The target is a DUF433 domain-containing protein from Nostocales, possibly a single domain of it: MTFSDKLIKMPINWREHVVSSSDILRGKPRIQGTRIPVSLILGYLATGKTHDQILQEFPDLQQDQILACLDYARDLANFETVAS

The starting binder is a 94-residue minibinder: LVNVRSLSEAQRADVRFTLEIAFGVVIENRDDLETMKRMFKLVLGIIERRGLIFSDPKADKYKNEAMEAYNANDAEGLYDALMKFKDAQIADLQ

A model of the two together, with the target as the first chain:
Amino acid sequence: MTFSDKLIKMPINWREHVVSSSDILRGKPRIQGTRIPVSLILGYLATGKTHDQILQEFPDLQQDQILACLDYARDLANFETVAS
Amino acid sequence: LVNVRSLSEAQRADVRFTLEIAFGVVIENRDDLETMKRMFKLVLGIIERRGLIFSDPKADKYKNEAMEAYNANDAEGLYDALMKFKDAQIADLQ
Repeated sequence: MTFSDKLIKMPINWREHVVSSSDILRGKPRIQGTRIPVSLILGYLATGKTHDQILQEFPDLQQDQILACLDYARDLANFETVAS
Repeated sequence: LVNVRSLSEAQRADVRFTLEIAFGVVIENRDDLETMKRMFKLVLGIIERRGLIFSDPKADKYKNEAMEAYNANDAEGLYDALMKFKDAQIADLQ
């Protein structure tokens, strides 16, 4: 059994985990069902925290939600400025 | 448990940065009680999880005031107490 077989995961789509609403966090993207902005999780990652370290400080989160923040950032980085 | 005054400068800078992110969300959302409550829980969790002890007695005072406002659903009181709690922690991390 390979490592991948132990951790078979569906591809993460941020749209299933990240939402925006104008009346919460002034419309900033947040993890669905929480008041945790995506930028907060990305800030932790940018300081070199591991996913386990983040989950210890956010016990109400799961790893798929951390991955969704990364998928959001990946998608945003692919955004073409001319198209929007 | 570790007194924040015994941390290295790199460790203190990391704690300051993490606290600034959480309190930045509070500052930007001062009229949003639920957001401030969630960020207060995050800050308390950071302190507990990392085993931090603050020497400045004002940190405990303002933490207790924030807890009272949290329990009373007092958004203005919670904001005020959180800003004072932030300032006490930052002063002790210098």

The site spans helices and loops of the target. L40, Y44, I36, P37 and F58 offer a largely nonpolar surface, accompanied by charged residues such as R35, K49, E57 and D60. The binder meets it with its first two helices and the loop between them. All structures and effects on binding here are a model's predictions, presumably reasonable but not measured. Each variant is built on the incumbent, the best design so far, and compared with it.

If E to S at position 28 is introduced into the binder, binding is predicted to weaken sharply. Binder E28, in helix 1, only grazes target R26 and K28, and the serine variant has no reliable pose. Both target residues are positive, so the acid may supply an attraction that needs little direct contact.

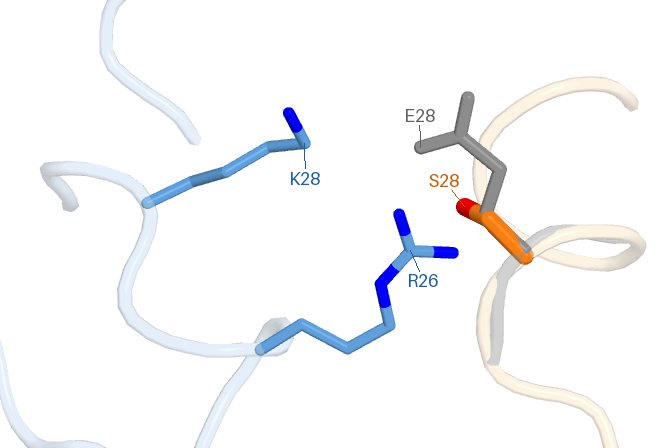
E to S at position 28, laid onto the earlier pose, with the old side chain gray, the new one orange and target R26 and K28 blue. Each close-up shows one of several predicted models, with close polar atoms joined by dashes; the discussion ignores those that don't recur across predictions.

Introducing T to E at position 35 is expected to lower binding greatly. Binder T35, in helix 2, hydrogen bonds to target R35. Glutamate could in principle pair with that arginine, but the complex becomes uncertain, suggesting that the spot suits a short polar group.

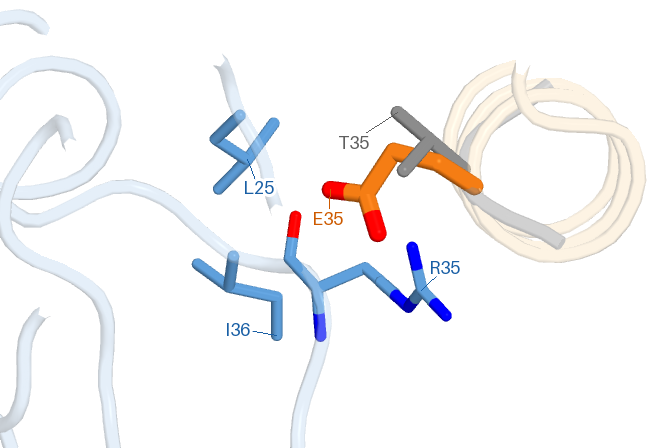
T to E at position 35, laid onto the earlier pose, with target L25, R35 and I36.

Consider N to M at position 29, which makes predicted binding much worse. Binder N29 sits in the loop and rests against target L25. Methionine might seem a natural partner for leucine, yet no dependable pose emerges. The loop may need asparagine's compact, polar shape.

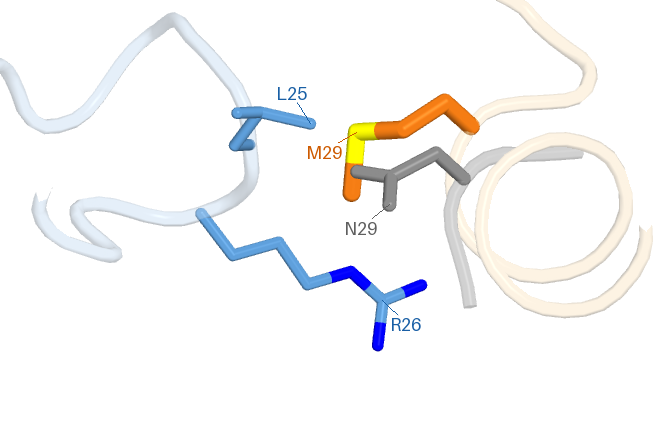
N to M at position 29, beside target L25 and R26.

For N to D at position 29, predicted affinity is far down. Aspartate keeps the size of asparagine but only brushes target L25, and binder R38 stops packing against target R35. Taken with the methionine result, this suggests a preference for a small, neutral side chain.

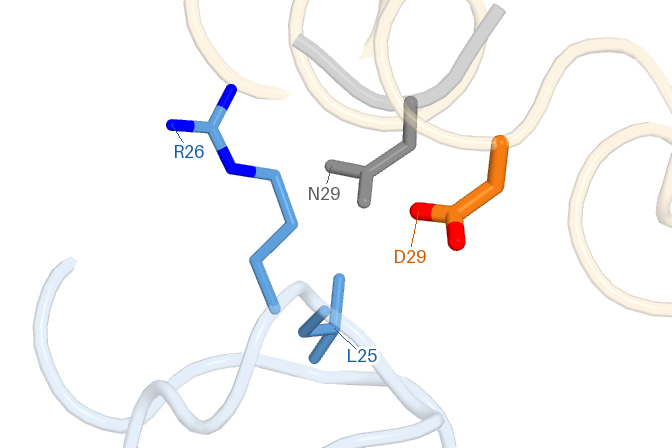
N to D at position 29, beside target L25 and R26.

If I to V at position 21 and E to D at position 28 were made together, predicted binding would be badly compromised. In helix 1, binder I21 lies against target L40 and G43, while E28 just reaches target R26 and K28. Both side chains get shorter, and the binder can no longer be placed with confidence. Lost reach is a plausible cause, though neither change is isolated.

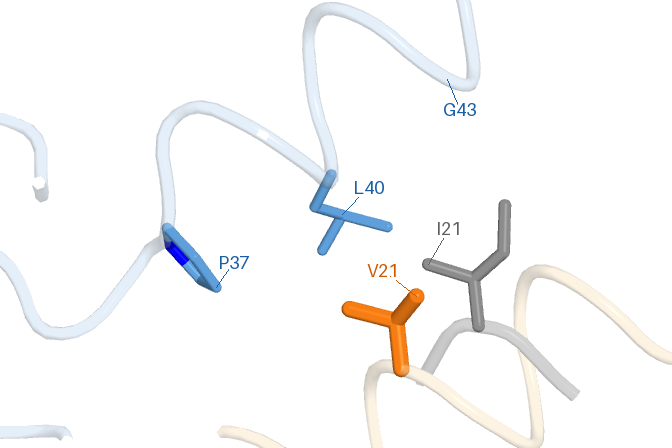
I to V at position 21, with target P37, L40 and G43.

If E to D at position 34 is made, binding is expected to be far poorer. Binder E34 has only marginal contact with target R35, which does not explain why the variant lacks a reliable pose. Aspartate favors helices less than glutamate does and may unsettle helix 2.

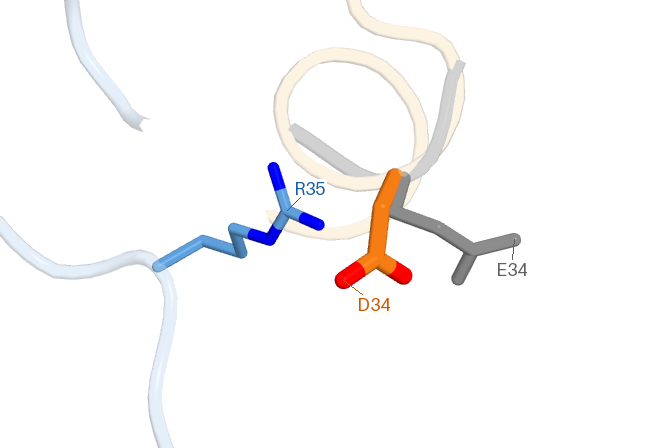
E to D at position 34, laid onto the earlier pose, with target R35.

If I to T at position 46 is introduced, modelled binding weakens greatly. Binder I46, in helix 2, lightly touches target Y44 and E57, and with threonine the pose is uncertain. A smaller, more polar residue may remove nonpolar bulk that supports the helix.

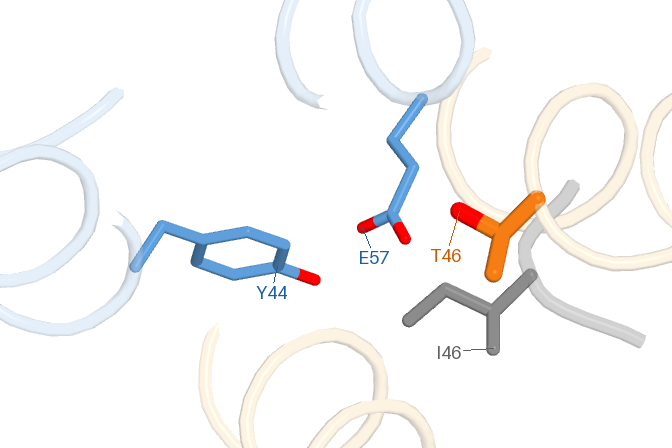
I to T at position 46, near target Y44 and E57.

Introducing E to I at position 34 with R to P at position 49 is predicted to lower binding steeply. Binder E34 skims target R35, and binder R49 leans on target Q56. No trustworthy pose remains. Proline probably disrupts helix 2, but its effect cannot be separated from the loss of E34.

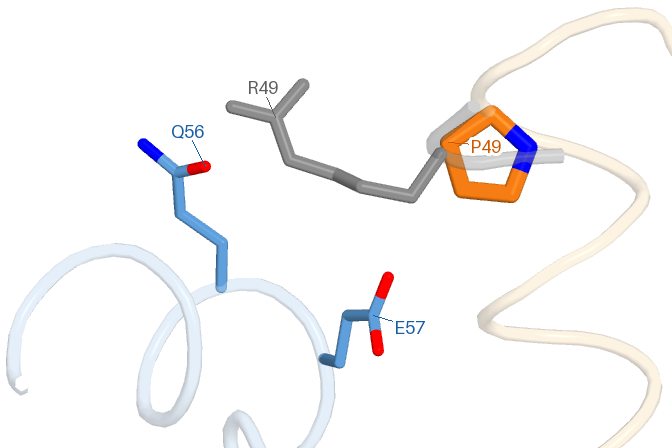
R to P at position 49, laid onto the earlier pose, with target Q56 and E57.

Consider T to H at position 18, which improves predicted binding. Binder T18, in helix 1, contacts target Y44. Histidine keeps that contact and also packs against and hydrogen bonds to target T47, while binder R49 gains a salt bridge to target E57. The polar ring seems to span a gap that threonine cannot. This variant becomes the incumbent, and H18 is carried forward.

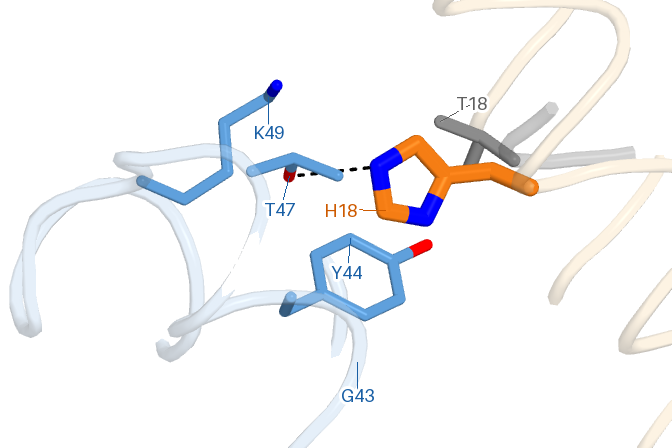
T to H at position 18, with target G43, Y44, T47 and K49.

With A to W at position 22, computed affinity drops a long way. Binder A22, in helix 1, has no steady target contact, and tryptophan only grazes target Y44 and E57. Binder I46 and R49 gain contacts with target E57, and R49 with target P59. However, binder F17, R38 and M39 lose their packing against target G43, I36 and L40, respectively. The bulky ring appears to shift the binder off the nonpolar surface.

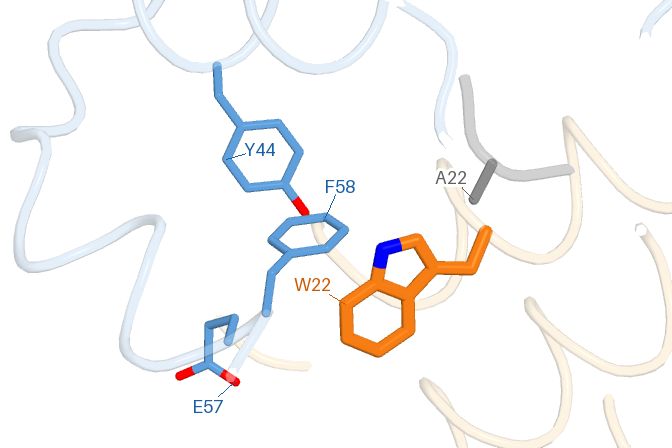
A to W at position 22, with target Y44, E57 and F58.

If F to Y at position 17 were made, modelled binding would be severely compromised. Binder F17, in helix 1, lies on target G43 and T47, whereas the tyrosine variant finds no convincing pose. A ring lying close over glycine may have no room for an added hydroxyl.

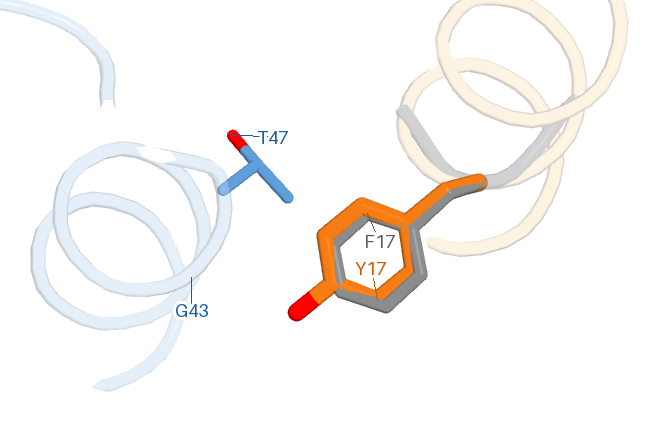
F to Y at position 17, laid onto the earlier pose, with target G43 and T47.

If I to Y at position 46 is made, binding is predicted to be much poorer. The light contact of binder I46 with target Y44 and E57 gives way to an uncertain complex. Since threonine also fares badly, the position may prefer a nonpolar side chain of moderate size.

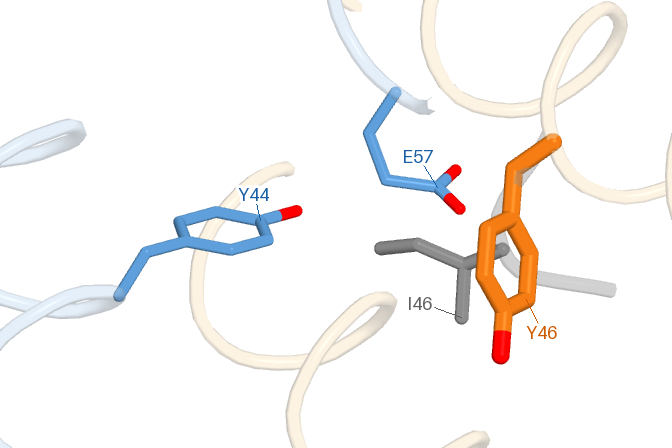
I to Y at position 46, near target Y44 and E57.

If E to D at position 34 and L to E at position 42 are introduced, binding is expected to weaken drastically. Binder E34 hardly meets target R35, but L42, in helix 2, nestles against target L40 and F58. The variant cannot be placed reliably. A charge on that greasy patch is probably costly, though the change at 34 already does great harm alone.

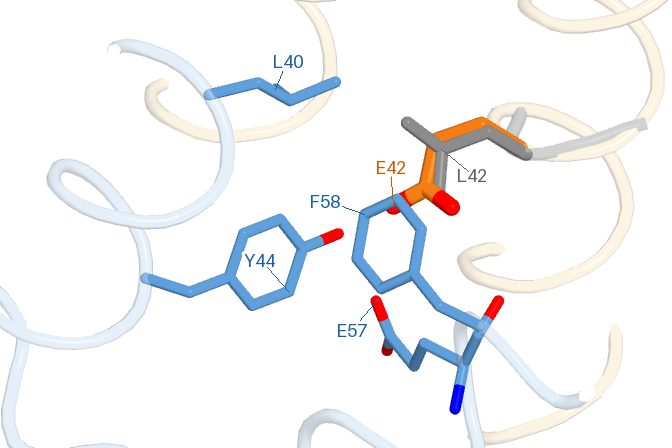
L to E at position 42, laid onto the earlier pose, with target L40, Y44, E57 and F58.

Introducing R to Y at position 38 with I to M at position 46 raises predicted binding. Binder R38, in helix 2, contacts target I36 and forms a salt bridge with target D60. Tyrosine gives up that bridge and spreads over target T34, R35 and I36, while binder M46 only brushes target E57.

Helix 1 also adjusts: binder F17 trades target G43 for Y44, and binder H18 leaves target T47 to hydrogen bond with Y44 and rest on E57. The ring's broader packing may explain the gain, but neither change is tested alone. Both pass into the new incumbent.

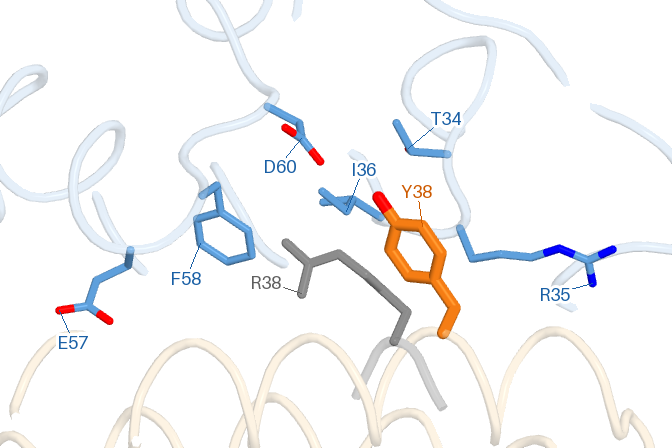
R to Y at position 38, with target T34, R35, I36 and D60 among the residues drawn.

Consider M to K at position 39, which greatly worsens computed binding. In the incumbent, M39 of helix 2 has faint contact with target R35 and P37, and lysine leaves no dependable pose. A positive charge may be unwelcome between an arginine and a nonpolar surface.

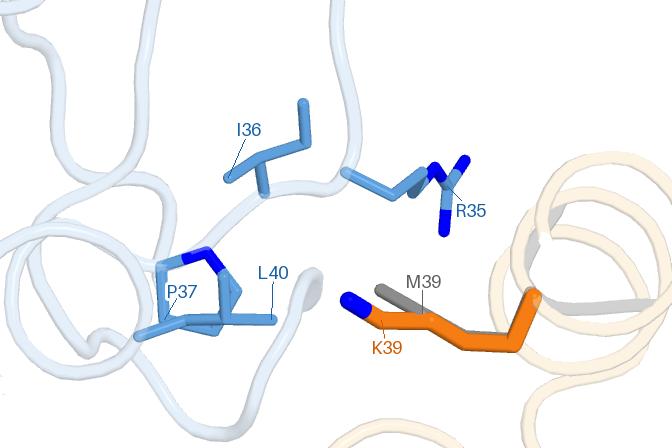
M to K at position 39, laid onto the earlier pose, with target R35, I36, P37 and L40.

For M to Y at position 39 with R to Y at position 50, predicted affinity is down. Binder Y39 packs against target R35 and L40 and hydrogen bonds to the R35 backbone. Farther along helix 2, the salt bridge from R50 to target E57 disappears, and Y50 finds no steady partner. The hydrogen bond from binder H18 to target Y44 is lost too, as is the packing of binder V25 and Y38 against target P37 and T34, respectively. These losses apparently outweigh the gains, and either change could be responsible.

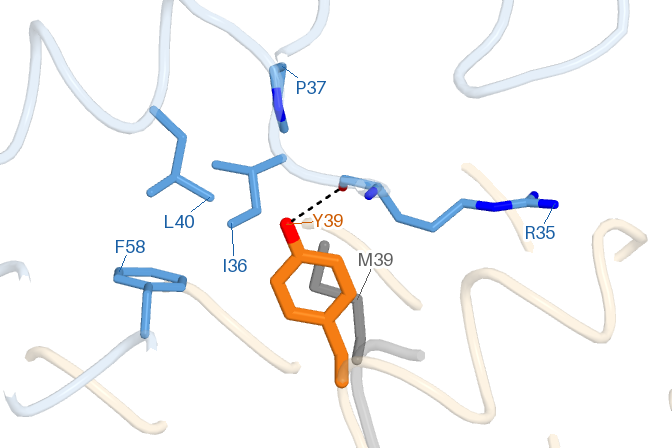
M to Y at position 39, with target R35, I36, P37, L40 and F58.

If I to Q at position 21 is made, binding is expected to be better. Binder I21 lies against target L40 and Y44, and glutamine does the same, so these contacts do not explain the gain. Its longer, flexible side chain may fit more easily while leaving the amide exposed to water. The change is kept.

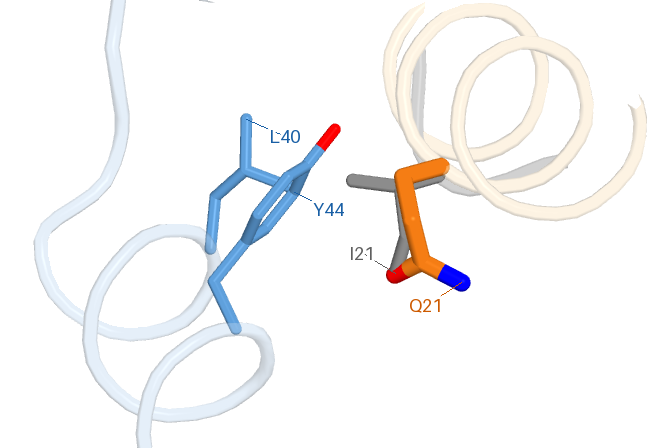
I to Q at position 21, with target L40 and Y44.

The best design overall carries H18, Q21, Y38 and M46, has a confidently modelled interface, and is predicted to bind far better than the start: LVNVRSLSEAQRADVRFHLEQAFGVVIENRDDLETMKYMFKLVLGMIERRGLIFSDPKADKYKNEAMEAYNANDAEGLYDALMKFKDAQIADLQ

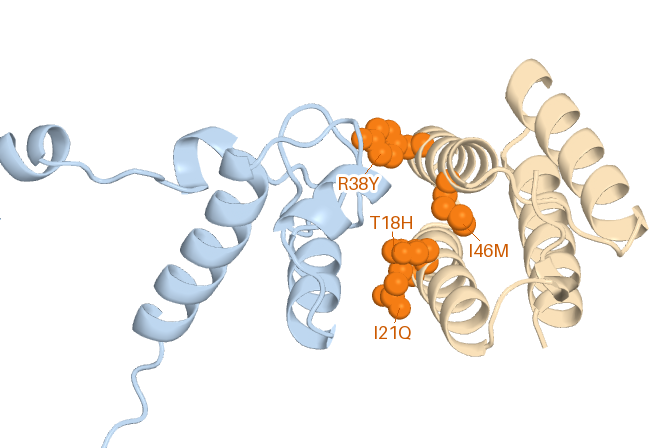
The final complex, with the target pale blue, the binder pale orange and the side chains that differ from the start as orange spheres.

The predictions favor a binder that covers the target's nonpolar surface and pairs with the charges around it. On helix 1, that means phenylalanine at 17, histidine at 18 and glutamine at 21 gathered around target Y44, with valine at 25 on target P37. In the loop and helix 2, it means a small neutral residue at 29 against target L25, a short hydrogen-bonding one at 35 for target R35, and leucine at 42 on target F58. Tyrosine at 38, which in the final design covers target T34 to I36 and hydrogen bonds to D60, is favored together with methionine at 46.

The modelled salt bridges join binder D14, E28 and D32 to target K49, K28 and R35, respectively, and binder R49 and R50 to target E57. The predictions argue against serine at 28, a shorter acid at 34, new charges at 29, 35 or 39, a bulky ring at 22, a hydroxyl on the ring at 17, and threonine or tyrosine at 46. An acid at 42 and proline at 49 also look unfavorable, though each appears only alongside another change.